Designing a nanobody against a pentapeptide repeat protein

The site on this pentapeptide repeat-containing protein from Chrysotila carterae posed a problem of mixed chemistry. Built mostly of loops, it set acidic and polar groups beside methionines and a phenylalanine, so a binder had to bury surface without stranding hydrogen-bonding partners. Nothing was measured at the bench: structures and outcomes alike were computed.

Target: MMKNADLSEANLEHARLVNADLTEANLAGVSCVLCKMDGSFMPKVNLAGASFFEASVNDAQMMEVNLRDVTFERTSVHNVEFAQAQLQGAKFLMSDVMGSSFKDAKFDSSTAFDELTKNLEQTSFLPQEYLPPPP

Starting nanobody: EVQLQESGGGLVQAGGSLRLSCAASGSISSFSKMGWYRQAPGKQREVVAVIFSRGNTEYVDSVKGRFTISRDNAKNTVYLQMNSLKPEDTAVYYCNVIVSSGDPKSEWGKGTLVTVSS

Numbering runs sequentially along each chain, without an antibody scheme. Every substitution was made in the nanobody, and each candidate was compared with the parent sequence, the best design up to that point.

Candidate 1 carried isoleucine in place of Pro104 and tyrosine in place of Ser106, both in CDR3. The proline had rested against the target's His78 and Met98, while the serine hydrogen-bonded to its Gln122. With these substitutions, predicted affinity fell steeply. No reliable bound arrangement emerged. The larger side chains may have crowded the loop, but neither could be blamed individually.

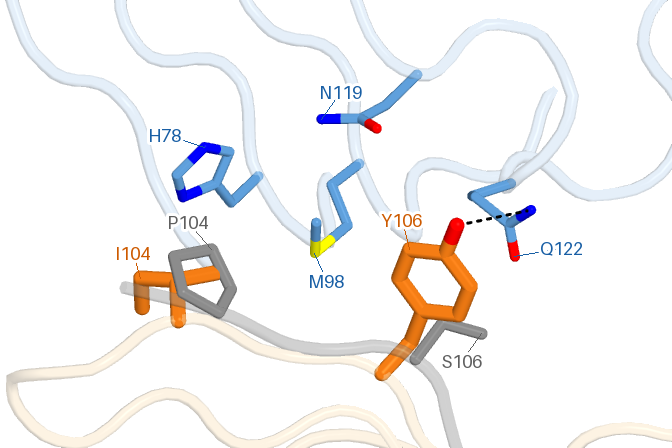
Isoleucine in place of Pro104 and tyrosine in place of Ser106 near target His78, Met98 and Gln122, with old side chains gray, new ones orange and target residues blue. The close-ups each come from a single predicted structure, whose polar contacts are dashed; some don't hold up in repeat predictions, and the text doesn't count them.

Candidate 2 had phenylalanine in place of Asn56, a CDR2 residue hydrogen-bonded to the target's Glu81. Modelled engagement of the target waned. The ring lay against the target's Met63, Glu81 and Ala83, but this packing apparently did not repay the loss of a hydrogen bond to the carboxylate.

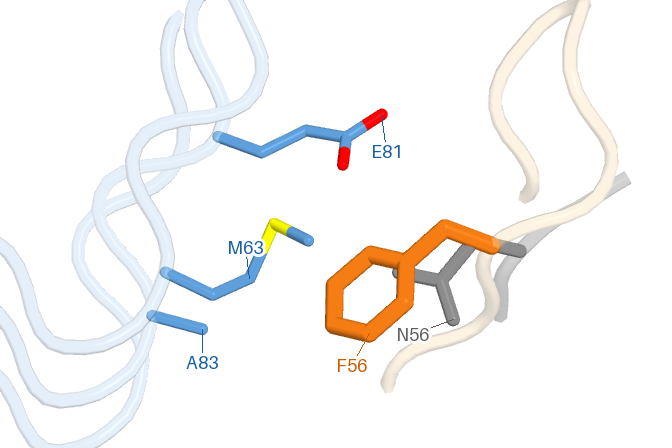
Phenylalanine in place of Asn56, with target Met63, Glu81 and Ala83.

Candidate 3 put isoleucine in place of Tyr59, a CDR2 residue that only grazed the target's Lys103 and Phe125. If the binder took this on, its engagement was expected to be roughly preserved. Isoleucine remained just as peripheral, suggesting that the tyrosine ring contributed little. The parent sequence was retained.

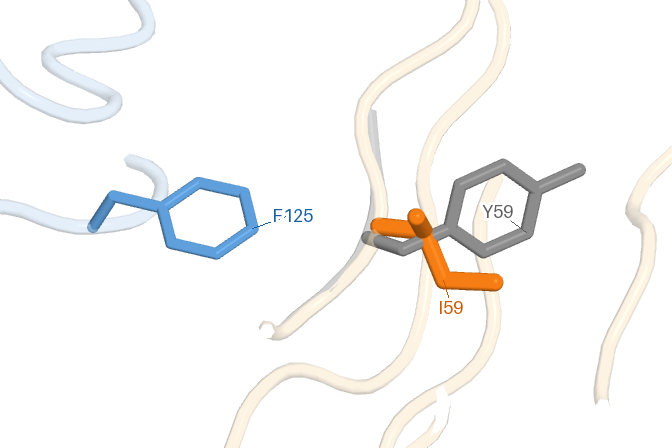
Isoleucine in place of Tyr59, with target Phe125.

Candidate 4 combined serine in place of Val99 with alanine in place of Pro104, both in CDR3. The valine had no consistent contact, and the proline lay on the target's His78 and Met98. Under this pair, predicted binding was better. Alanine kept both contacts, serine brushed the target's Asn79, and the binder's Ser106 now reached Met98, although its Ser32 lost a hydrogen bond to Asn79. Smaller residues may have let the loop settle, but the credit could not be divided. Both entered the parent sequence.

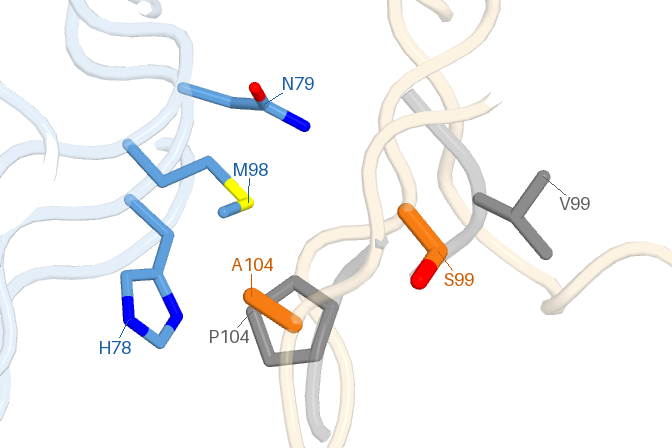
Serine in place of Val99 and alanine in place of Pro104, with target His78, Asn79 and Met98.

Candidate 5 had phenylalanine in place of Lys33 in CDR1 and asparagine in place of Tyr59. The lysine had packed against the target's Asn79 and Gly99 and hydrogen-bonded to the Gly99 backbone and Ser124; the tyrosine was marginal. The resulting binder was predicted to grip far less firmly, and no convincing complex was found. Phenylalanine cannot replace those hydrogen bonds, a plausible cause, though it was not tested alone.

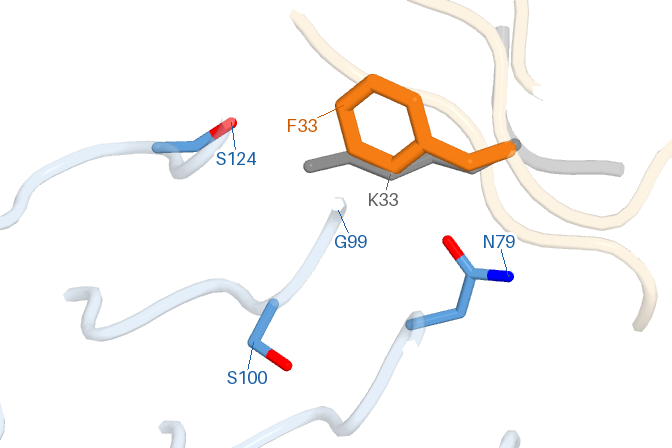
Phenylalanine in place of Lys33, with target Asn79, Gly99 and Ser124.

Candidate 6 placed isoleucine in place of Phe52 in CDR2 and phenylalanine in place of Ile98 in CDR3. Phe52 had covered the target's Glu81 and Ser101. Ile98 had leaned on the target's Met98 and Gly99, its backbone bonding to Asn79. Through this exchange, computed affinity dropped sharply. The binder's placement became uncertain, hinting that shape mattered at one or both positions even with hydrophobic character conserved.

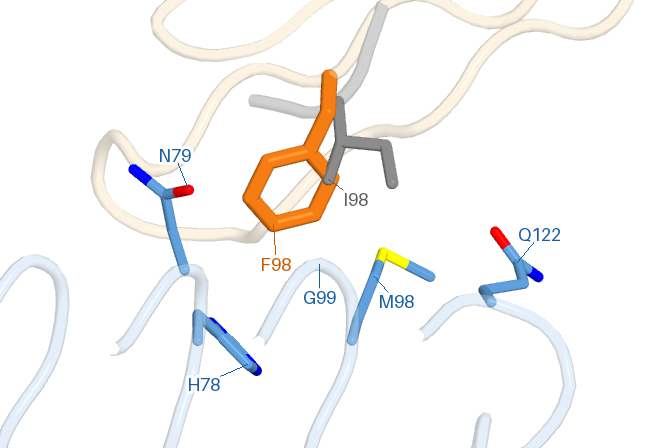
Phenylalanine in place of Ile98, with target Asn79, Met98 and Gly99.

Candidate 7 paired lysine in place of Asn56 with glutamine in place of Tyr59. The asparagine had bonded to and packed against the target's Glu81, while the tyrosine sat at the rim. Predicted engagement waned markedly. Glutamine stayed at the rim, and lysine scarcely reached the target's Glu81 and Ala83, forming no salt bridge. Losing the short amide's hydrogen bond probably hurt again, though glutamine may have contributed.

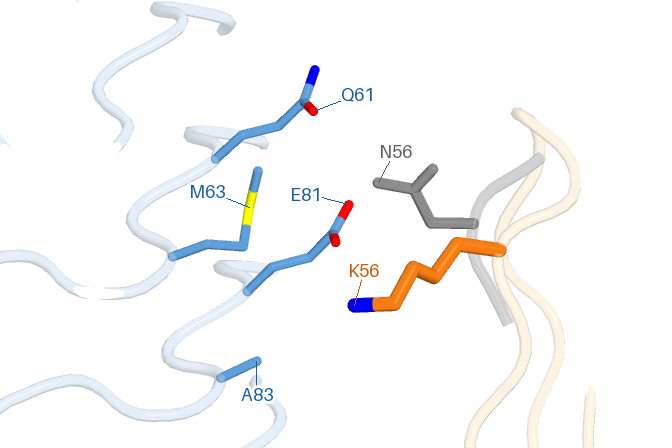
Lysine in place of Asn56, with target Glu81 and Ala83.

Candidate 8 had methionine in place of Ser32, a CDR1 residue in light contact with the target's Asn79. With this substitution, engagement was expected to be impaired. Methionine found no lasting partner, and the binder's Phe52 slipped off the target's Ser101. This polar spot seemed to offer little to a long hydrophobic chain.

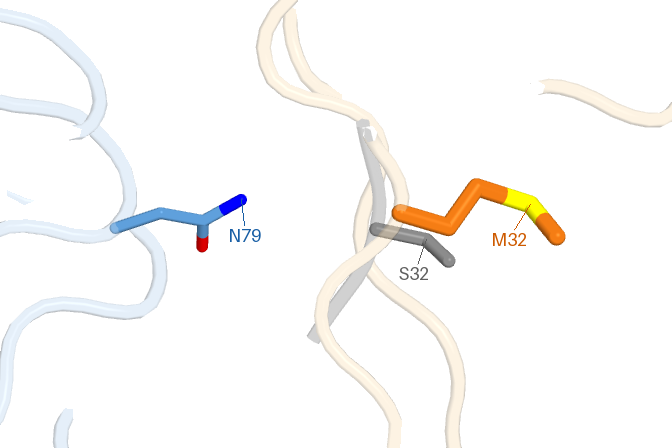
Methionine in place of Ser32, with target Asn79.

Candidate 9 carried asparagine in place of Ala104, which lay against the target's His78 and Met98. Under this substitution, modelled binding was much worse. Asparagine kept both contacts and even hydrogen-bonded to His78, while the binder's Phe52 and Asn56 each lost some packing. The contacts did not readily explain so large a fall; partly burying an amide may have been costly.

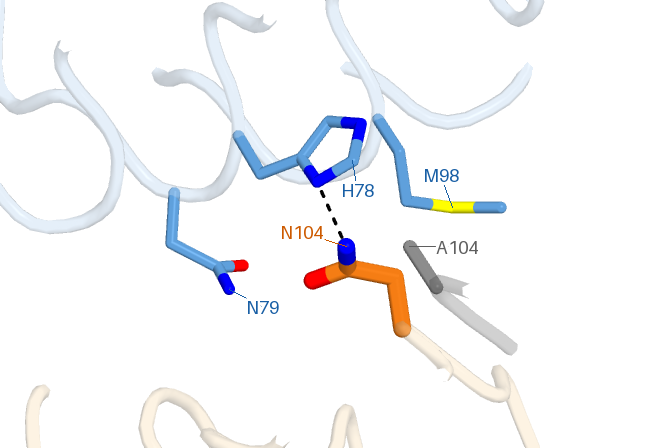
Asparagine in place of Ala104, with target His78 and Met98.

Candidate 10 had leucine in place of Phe52, whose ring covered the target's Glu81 and Ser101. This yielded a binder predicted to grip less firmly. Leucine touched the same residues, and polar contacts appeared elsewhere, but the binder's Asn56 stopped packing against Glu81. The flat phenyl ring presumably fitted this surface better.

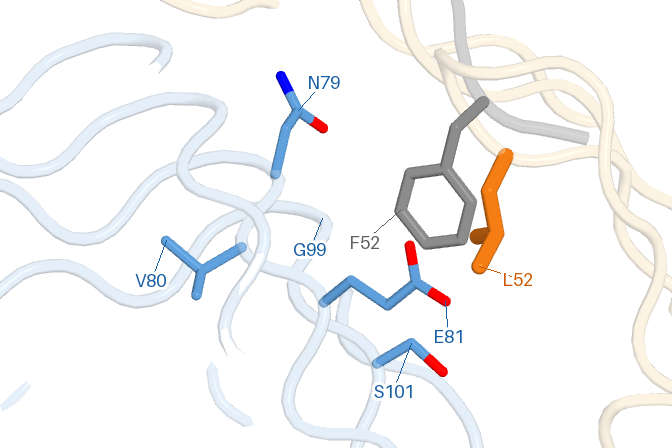
Leucine in place of Phe52, with target Glu81 and Ser101.

Candidate 11 put valine in place of Lys33, the partner of the target's Asn79, Gly99 and Ser124. Predicted affinity fell. Valine retained only the Asn79 contact, and both hydrogen bonds vanished. Taken with candidate 5, this suggested that the position needed lysine's reach and its terminal donor.

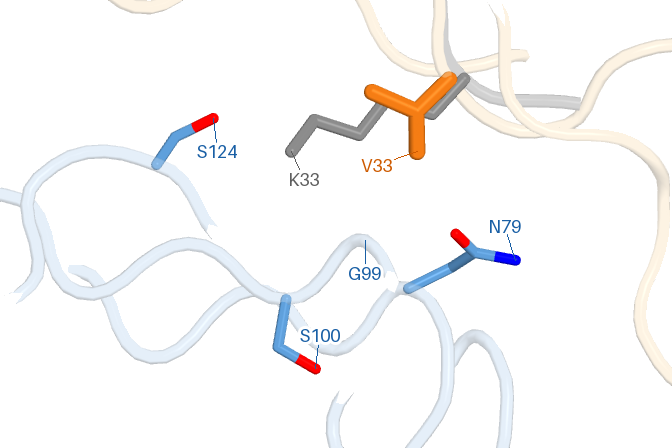
Valine in place of Lys33, with target Asn79, Gly99 and Ser124.

Candidate 12 had glycine in place of the binder's Ser101, a CDR3 residue with no regular target contact. Modelled engagement intensified. The glycine backbone hydrogen-bonded to the target's Asp59 and His78, although the binder's Ala104 let go of Met98. Glycine permits backbone angles that other residues resist, which probably let the loop meet these partners. It joined the parent sequence.

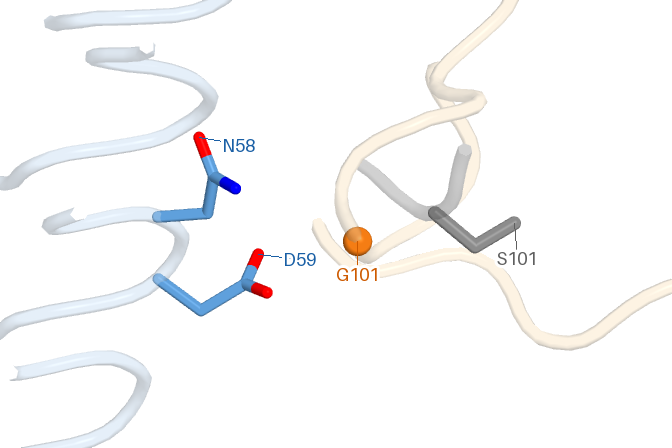
Glycine in place of the binder's Ser101, with target Asn58 and Asp59.

Candidate 13 carried aspartate in place of Ser32, which by now hydrogen-bonded to the target's Asp59 and packed against its Asn79. If the binder took this on, engagement was predicted to be severely impaired. The Asn79 contact survived, but a carboxylate now faced Asp59, so repulsion had likely replaced the hydrogen bond.

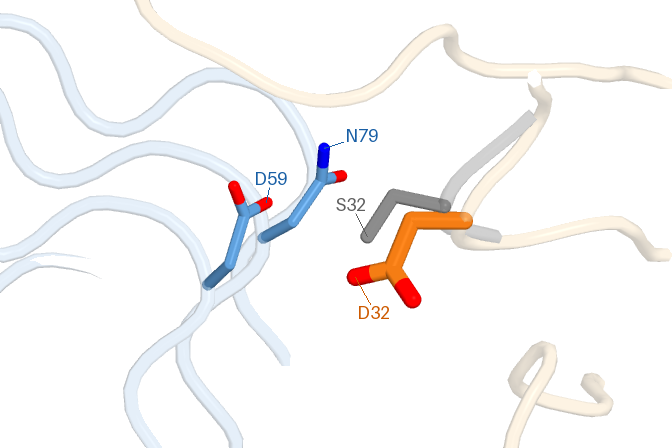
Aspartate in place of Ser32, with target Asp59 and Asn79.

Candidate 14 combined tyrosine in place of Phe52 with arginine in place of Tyr59. The former residue had lain on the target's Glu81 and Ser101, the latter just within reach of its Lys103 and Phe125. Under this pair, computed binding was worse. The new tyrosine kept only the Glu81 contact, arginine remained marginal, and the binder's Glu58 lost its packing against Lys103. The added hydroxyl may have shifted the ring, but the two effects could not be separated.

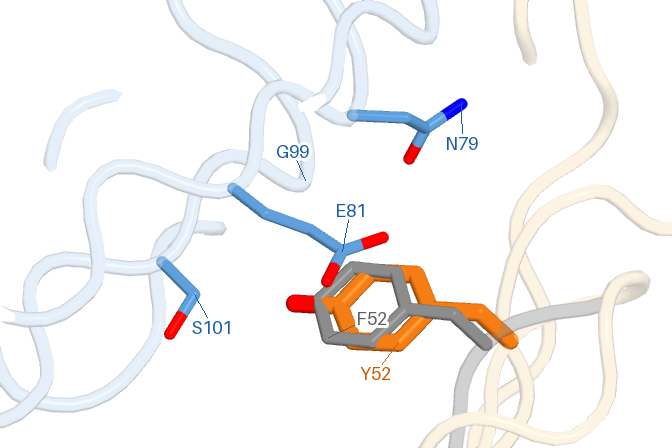
Tyrosine in place of Phe52, with target Glu81 and Ser101.

Candidate 15 had tryptophan in place of Arg54, a CDR2 residue that hydrogen-bonded to the backbone of the target's Gly39 and Asp59 and packed against its Gln61. This yielded a binder predicted to grip more firmly. The indole lay against Asp59 and Gln61 and hydrogen-bonded to the target's Glu81. A broad, rigid surface with its own donor apparently outweighed the lost backbone bonds, and the substitution was kept.

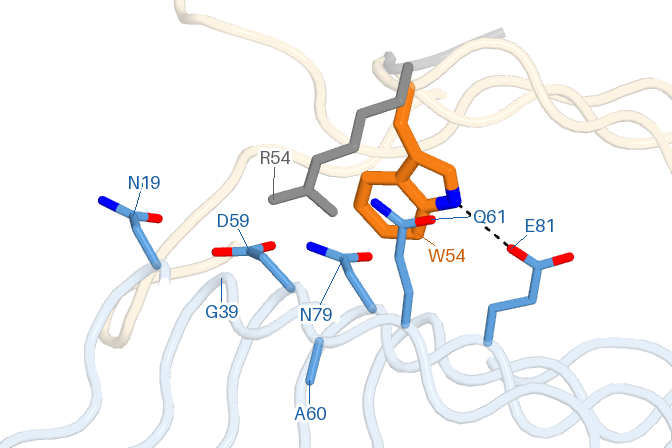
Tryptophan in place of Arg54, with target Asp59, Gln61 and Glu81.

That candidate was the best overall, carrying Trp54, Ser99, Gly101 and Ala104. Its interface was modelled with confidence, and its predicted binding was far better than that of the starting nanobody.

Final nanobody: EVQLQESGGGLVQAGGSLRLSCAASGSISSFSKMGWYRQAPGKQREVVAVIFSWGNTEYVDSVKGRFTISRDNAKNTVYLQMNSLKPEDTAVYYCNVISSGGDAKSEWGKGTLVTVSS

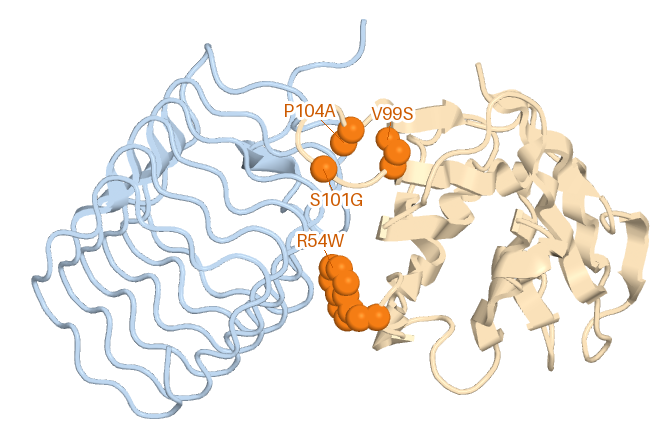
The final complex, with the target pale blue, the binder pale orange and side chains that differ from the start as orange spheres.

The predictions favored a binder that met this target's polar groups with well-placed donors. In CDR1, that meant a small hydroxyl at 32 for the target's Asp59 and lysine at 33 for its Gly99 backbone and Ser124. In CDR2, it meant phenylalanine at 52, tryptophan at 54 and asparagine at 56, all gathered around the target's Glu81. In CDR3, they favored glycine at 101 and the small pair Ser99 and Ala104, with Ile98 retained against the target's Met98 and Gly99. The binder's Tyr37, Gln44, Val47, Glu58, Asp61 and Trp108 also made contacts but were never varied, while position 59 accepted isoleucine.

The predictions argued against an acid or a long hydrophobic chain at 32, removing the donor at 33 or 56, leucine at 52, and an amide at 104. Extra contacts alone were no assurance of stronger predicted binding.